Biochemist: The target is a bacterial NifU family protein: MAETVTSNGPAAGAGTPATEVGTPATGAGTRERVEAVLEMIRPYVQADGGDIELVDIVEDIVQIRLAGACVGCMYSMMTLQAGIERMLKEQVPEIKAVEAIPF

The starting binder is a nanobody: QVKLQESGGGLVQPGESLTLSCAVSVRFKLSFVLGWYRQAPGKQREMVASIDFFGSTDYLDSVKGRFTVSRDNTKNTVKLQMNSLKPEDTAIYYCNAEDKSSGYSADYWGQGTQVTVSS

The predicted pose of the binder on its target:
């Protein structure tokens, strides 16, 4: 009998973000902690022909700019933005949302 | 050329745990979905667990709560922690990398590692 796949919410895969420097030191400011998370992701985005720029943080909304014609071809800008938002909220809990600013 | 090498299989008793590991020969891309499949004798290969770059996971219902998939993007490894093993988990376990960045999905497979849970 084939069993169906049941998706849980993201398992906090300790091996994925937790083995990298993705958690800034206690006491670091919000911007510093957001930048640390983005720096962890940026090399992977750059390897796929894109880039991430932190534009500003306004009332706990992180404004980013996503560059590149097609990051990985299988990731729309909205999919990449949603993944970044989820990761930021987990690592920097005070963040309310991520907005993509047009280039 | 993407190569995947599994390790960590073996013979265990019911209720015991094993950790499977898979080393991938290239740096993980954002577009990689990594996973574990298994095939028992006389059965179709079935997906056991998958994980994307951002840590989103899917699991086969019968292993949910007992198995945990994880990936280490700096070491280019994916692991499957298998707890509370049952005889029905006996199978060859395959590591898989699906690259969704091409115009079609490209799948890469390991050679498999045997997991046997004695009855």
């Amino acid at each position: 009998m084939a069993e169906t796949v049941t998706s849980n919410g993201p398992a906090a895969g300790a091996g994925t973000p937790a083995t990298e420097v993705g958690t800034p030191a206690t006491g670091a400011g919000t911007r510093e902690r957001v930048e640390a998370v983005l720096e962890m992701i940026r090399p992977y985005v750059q390897a796929d022909g894109g880039d991430i720029e932190l534009v500003d943080i306004v009332e706990d909304i992180v404004q980013i700019r996503l560059a590149g014609a097609c990051v990985g071809c299988m990731y729309s800008m909205m999919t990449l933005q949603a993944g970044i938002e989820r990761m930021l909220k987990e690592q920097v809990p005070e963040i309310k949302a991520v907005e993509a600013i047009p280039f | 050329q993407v190569k995947l090498q599994e390790s960590g299989g073996g013979l265990v008793q019911p209720g015991e745990s094993l950790t499977l590991s898979c080393a991938v020969s290239v740096r993980f891309k954002l577009s990689f979905v990594l996973g574990w499949y298994r095939q028992a004798p006389g059965k179709q290969r079935e997906m056991v667990a998958s994980i994307d770059f951002f840590g989103s996971t899917d699991y086969l219902d019968s292993v949910k709560g007992r198995f945990t998939v994880s990936r280490d993007n700096t070491k280019n490894t994916v692991k499957l922690q298998m707890n509370s093993l049952k005889p029905e988990d006996t199978a060859i376990y395959y590591c898989n990398a699906e690259d969704k960045s091409s115009g079609y999905s490209a799948d890469y497979w390991g050679q498999g590692t045997q997991v046997t849970v004695s009855s």

Which site are we looking at?

Structural biologist: On the target, helices supply hydrophobic Ile41, Tyr44, Val45, Leu80, Ile84 and Met87, alongside charged Asp48, Arg86 and Glu90. Loops add Glu20 and the stretch from Cys70 to Tyr75. All structures and binding effects here are computed, and none has been measured.

Mutations are always in the binder, numbered sequentially rather than by an antibody scheme. Each candidate is built on and compared with the best design so far, the baseline. Initially that is the starting nanobody, which has no reliable placement on the target.

Biochemist: Could Phe53Leu and Gly55Glu, both in CDR2, boost affinity?

Structural biologist: No, they are predicted to reduce it. They remove a ring and add a negative charge, but neither design docks convincingly, so contacts cannot explain the decline.

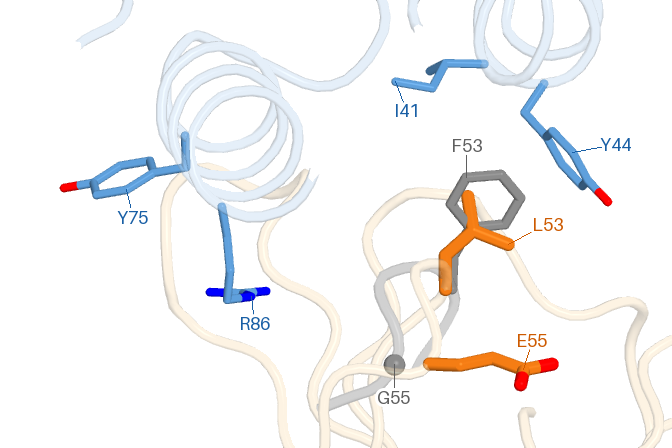
Phe53Leu and Gly55Glu near target Ile41, Tyr44, Tyr75 and Arg86, with old side chains gray, new ones orange and target residues blue. Only one of the repeated predictions is pictured each time, with dashes for its possible hydrogen bonds; the text counts only contacts that most of the models share.

Biochemist: Do Ser31Trp in CDR1 and Phe53Tyr impair binding?

Structural biologist: Yes, predicted binding is impaired. The added aromatic bulk and hydroxyl leave the binder's placement unresolved, and the starting sequence remains the baseline.

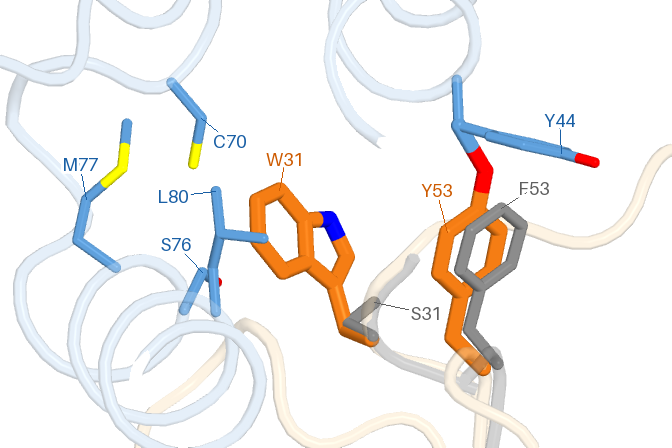
Ser31Trp and Phe53Tyr, superposed near target Tyr44, Cys70, Met77 and Leu80.

Biochemist: Would you keep or drop Gly55His with Ser102Arg in CDR3?

Structural biologist: Keep it; predicted binding improves greatly, and this becomes the baseline. A well-defined complex now appears. Binder His55 lies against target Met87 and Glu90, hydrogen-bonds to Glu90 and makes a hydrogen bond involving backbone with Arg86. Binder Arg102 rests on target Gly72, their backbones hydrogen-bonded. Histidine offers both a flat surface and polar nitrogens, which may suit this mixed patch, though either mutation could drive the gain.

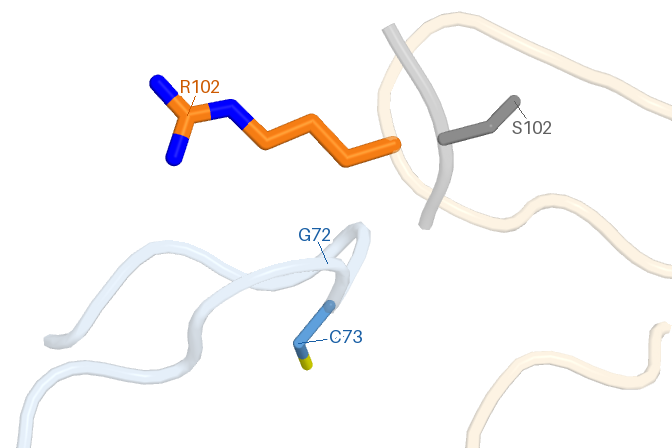
Ser102Arg beside target Gly72 and Cys73.

Biochemist: Do Leu30Tyr in CDR1 and Phe53Tyr sacrifice binding strength?

Structural biologist: Yes, a great deal in the prediction, and the placement becomes uncertain. In the baseline, binder Leu30 sits against target Val45 and Tyr75, and binder Phe53 against target Ile41 and Tyr44. These largely nonpolar spots may accommodate extra bulk and hydroxyls poorly.

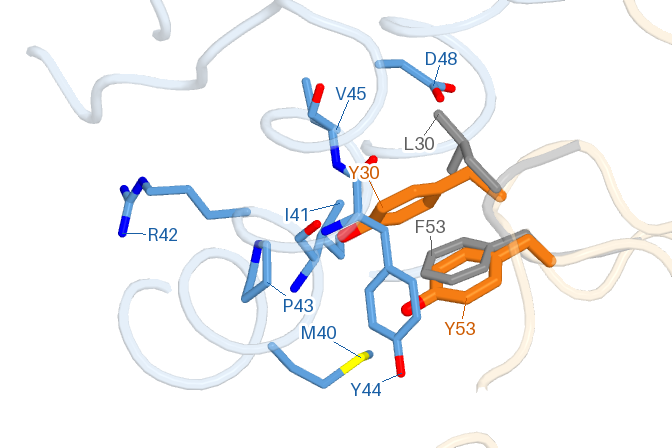
Leu30Tyr and Phe53Tyr, superposed near target Ile41, Tyr44 and Val45.

Biochemist: Could Phe54His in CDR2 and Lys100Gln in CDR3 boost affinity?

Structural biologist: No, expected affinity falls sharply, with no dependable complex. Binder Phe54 nestles among target Ile41, Tyr75, Leu80, Gly83, Ile84 and Met87, a greasy pocket that probably disfavors polar histidine. Binder Lys100 contacts target Met74, so its replacement may also matter.

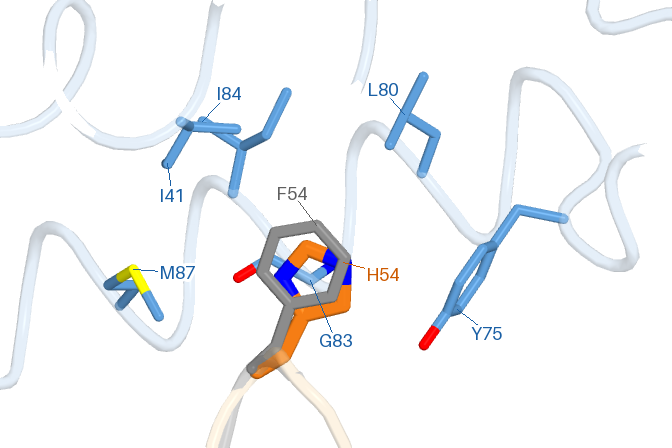
Phe54His, superposed among target Ile41, Tyr75, Leu80, Ile84 and Met87.

Biochemist: Do His55Gly and Lys100Ser impair binding?

Structural biologist: Yes, modeled binding is severely impaired. Glycine removes the ring that meets target Met87 and Glu90, while serine lacks lysine's reach toward target Met74. Binder Arg102 is still present, yet it is not enough to preserve a clear placement.

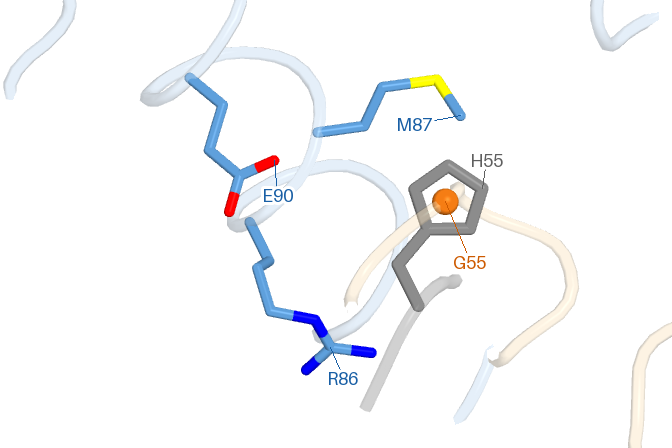
His55Gly beside target Arg86, Met87 and Glu90.

Biochemist: Would you keep or drop Phe54Leu with neighboring Ser56Gly?

Structural biologist: Drop it; predicted binding suffers badly, and the docking is unreliable. Binder Ser56 only grazes target Arg86, whereas binder Phe54 fills the pocket. Leucine is hydrophobic too, but may be too small or differently shaped to replace the ring.

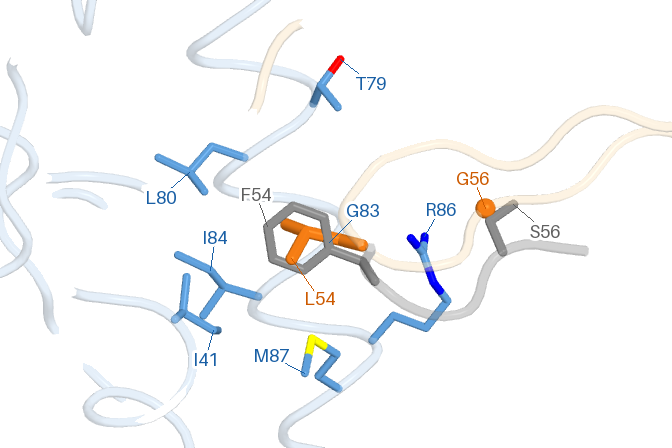
Phe54Leu and Ser56Gly near target Ile41, Leu80, Ile84 and Arg86.

Biochemist: Do Asp52Val, Phe53Ile and Phe54Met, all in CDR2, sacrifice strength?

Structural biologist: Yes, much of the computed strength goes, along with any settled orientation. Binder Asp52 merely brushes target Tyr75, but both phenylalanines press on the surface around target Ile41. Hydrophobicity alone seems insufficient there, although the three effects cannot be separated.

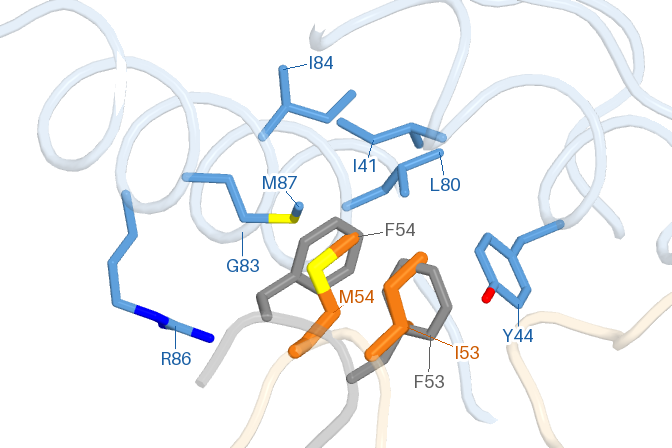
Phe54Met and Phe53Ile near target Ile41, Tyr44, Leu80 and Met87.

Biochemist: Could Leu30Pro with Ser56Gly boost binding?

Structural biologist: No, it is expected to reduce binding greatly, and no clear complex emerges. Proline restricts the backbone and lacks leucine's reach toward target Val45 and Tyr75, while glycine removes the small side chain near target Arg86. Either could alter a loop's shape.

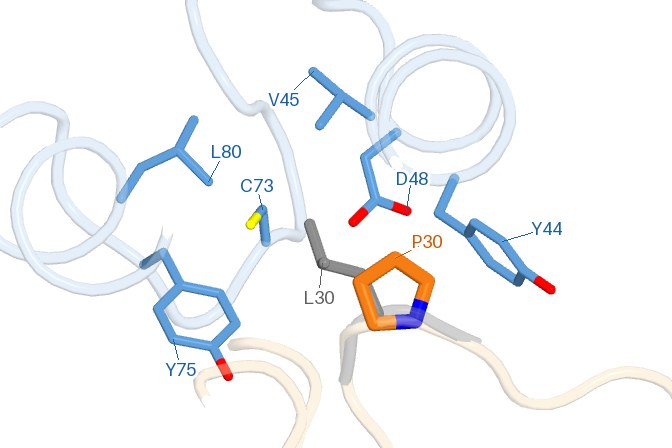
Leu30Pro, superposed near target Tyr44, Val45 and Tyr75.

Biochemist: Do Leu30His and His55Trp impair binding?

Structural biologist: Yes, heavily in the prediction, leaving the placement in doubt. Histidine brings polarity to leucine's nonpolar contact with target Val45 and Tyr75. Tryptophan may be too bulky to reproduce binder His55's hydrogen bond to target Glu90.

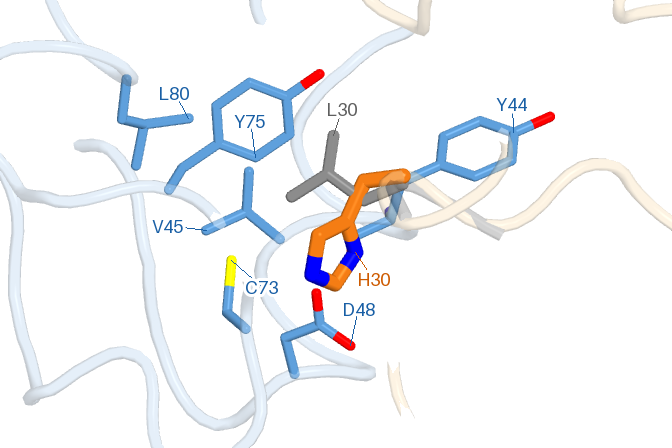
Leu30His, superposed near target Tyr44, Val45 and Tyr75.

Biochemist: Would you keep or drop Thr57Ala in CDR2 with Ser101Arg and Ser105Ala in CDR3?

Structural biologist: Keep it; predicted binding improves, and all three enter the baseline. Binder Ser101 only skims target Gly72, whereas arginine lies against it and forms a salt bridge with target Asp48. Binder positions 57 and 105 make no lasting contact before or after.

The binder also shifts, so its His55 hydrogen-bonds to target Glu20, and its framework Asp72 meets that same glutamate despite their like charges. The salt bridge is a plausible source of the gain, but it is not tested alone.

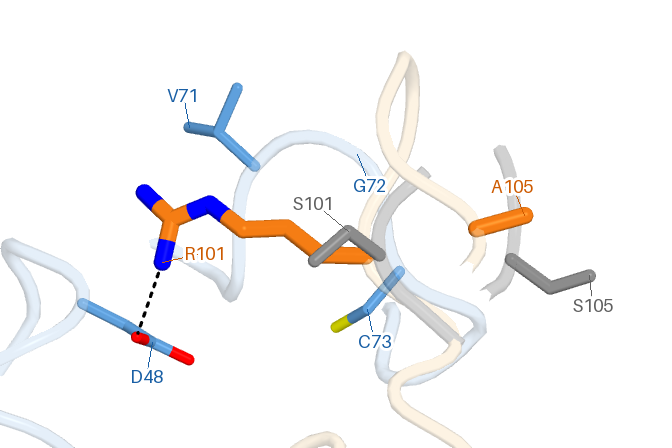
Ser101Arg and Ser105Ala, superposed, with target Asp48, Val71, Gly72 and Cys73.

Biochemist: Do Ser56Val, Lys100Trp and Arg102Phe sacrifice strength?

Structural biologist: Yes, modeled strength declines, so the baseline stands. Valine preserves serine's contact with target Arg86, and tryptophan leans on target Met74, which lysine now only brushes. But phenylalanine loses arginine's packing and backbone hydrogen bond with target Gly72. Binder His55 also loses its packing against target Met87 and its bond to Glu90, and binder Asp72 stops resting on target Glu20. These losses apparently outweigh the tryptophan contact.

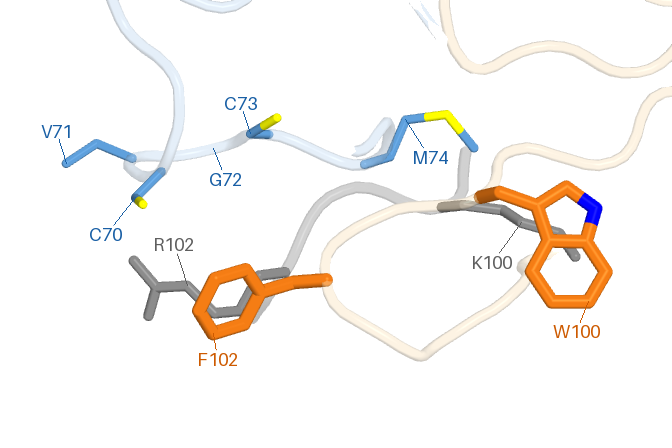
Arg102Phe and Lys100Trp beside the target loop from Cys70 to Met74.

Biochemist: Could Phe28Val in CDR1 with Ser56Gly boost affinity?

Structural biologist: Yes, it is predicted to, and both join the baseline. Binder residue 28 grazes target Tyr44 either way, and glycine lightens the contact with target Arg86. Meanwhile, binder Leu30 gains packing against target Tyr44. The mutated residues' own contacts don't explain the improvement; smaller side chains may let the loops settle better.

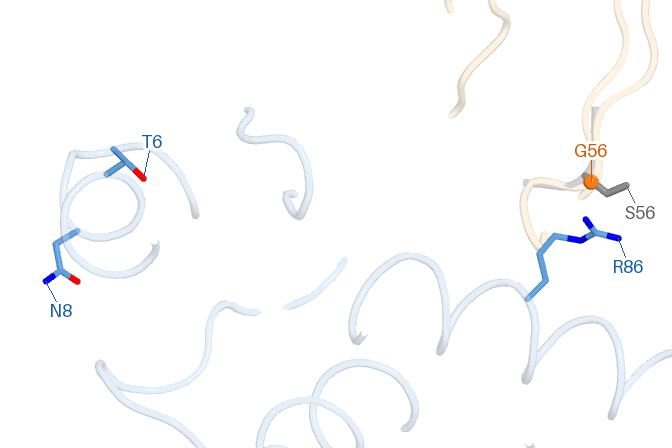
Ser56Gly near target Thr6, Asn8 and Arg86.

Biochemist: Do Leu30Gln and Phe54Ile impair binding?

Structural biologist: Yes, computed binding is far weaker, without a trustworthy placement. Glutamine puts a polar amide where leucine meets target Tyr44, Val45 and Tyr75. Branched isoleucine probably cannot cover the pocket around target Leu80 and Ile84 as phenylalanine does.

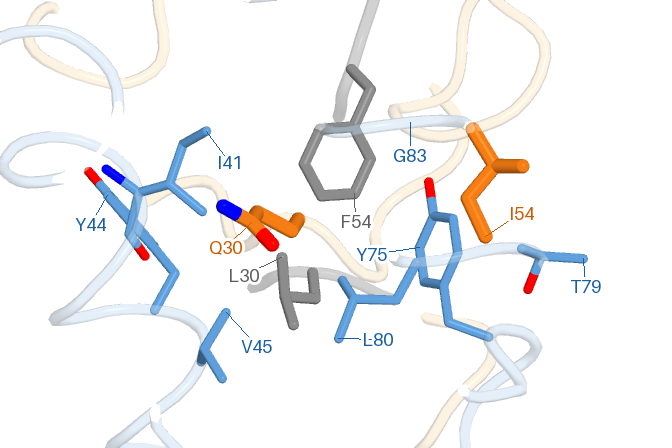
Phe54Ile and Leu30Gln, superposed near target Ile41, Tyr44, Val45, Tyr75 and Leu80.

Biochemist: Would you keep or drop Val28Gly with Gly56Val?

Structural biologist: Drop it; expected binding suffers greatly, and the complex becomes ill-defined. The baseline residues only skim target Tyr44 and Arg86, so contacts explain little. Moving glycine from CDR2 to CDR1 may disturb both loops. Binder Val56 is compatible with docking in an earlier candidate, so it may not act alone here.

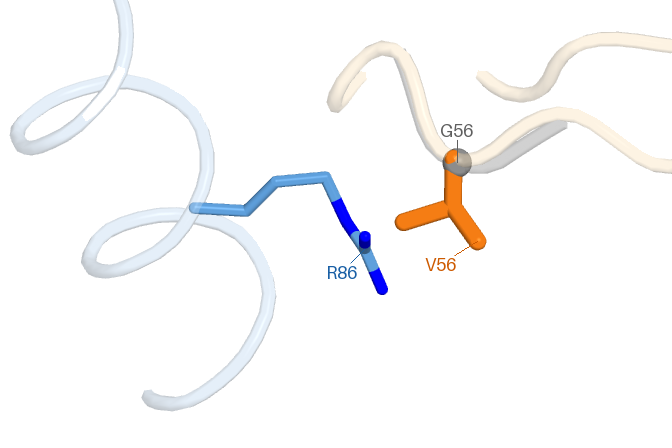
Gly56Val, superposed beside target Arg86.

Biochemist: Do Leu30Phe and Arg101Asn sacrifice strength?

Structural biologist: Yes, predicted strength drops steeply, and the orientation is unclear. Short, neutral asparagine cannot form arginine's salt bridge with target Asp48. Phenylalanine may also crowd leucine's place among target Tyr44, Val45 and Tyr75.

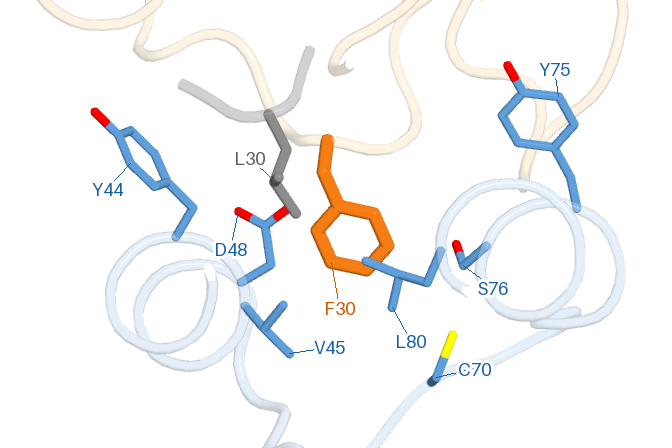
Leu30Phe near target Tyr44, Val45, Asp48 and Tyr75.

Biochemist: Could Phe53Leu with Phe54Leu boost binding?

Structural biologist: No, modeled binding is greatly reduced, with no convincing fit. The binder gives up one ring against target Ile41 and Tyr44 and another in the adjoining pocket. This again suggests that size and shape matter beyond hydrophobicity.

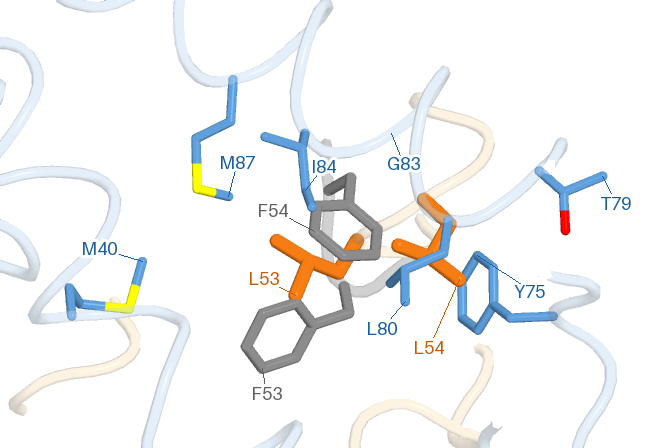
Phe54Leu and Phe53Leu, superposed near target Met40, Tyr75, Leu80, Ile84 and Met87.

Biochemist: Which design comes out best overall?

Structural biologist: The one carrying Phe28Val, Gly55His, Ser56Gly, Thr57Ala, Ser101Arg, Ser102Arg and Ser105Ala. It has a confidently modeled interface and is predicted to bind far better than the start.

Its sequence is: QVKLQESGGGLVQPGESLTLSCAVSVRVKLSFVLGWYRQAPGKQREMVASIDFFHGADYLDSVKGRFTVSRDNTKNTVKLQMNSLKPEDTAIYYCNAEDKRRGYAADYWGQGTQVTVSS

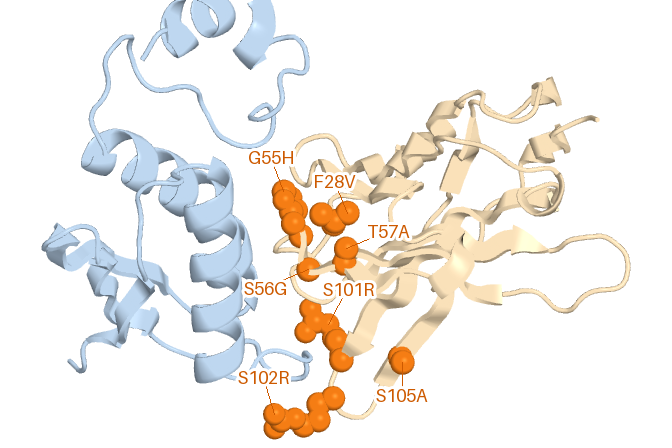
The whole final complex, with the target pale blue, the binder pale orange and side chains that differ from the start as orange spheres.

Biochemist: So what does this target want from a binder?

Structural biologist: The predictions favor a closely fitted hydrophobic center, though every candidate combines mutations, so individual preferences are inferences. They favor phenylalanine at binder position 54 in the pocket, another at 53 against target Ile41 and Tyr44, and leucine at 30 against target Tyr44, Val45 and Tyr75.

Around that center, they favor binder His55 hydrogen-bonding to target Glu20 and Glu90, binder Arg101 pairing with target Asp48, and binder Arg102 resting on target Gly72. Binder Val33 and Lys100 cover target Met74, binder Arg27 hydrogen-bonds to target Tyr44, and framework residues 72 to 74 add contacts around target Glu20.

The predictions disfavor candidates that replace either central phenylalanine, put polar, aromatic or proline residues at binder position 30, or give up His55, Arg101 or Arg102. Even lightly touching positions deserve care: they favor the binder's Val28 with Gly56, and strongly disfavor the reverse.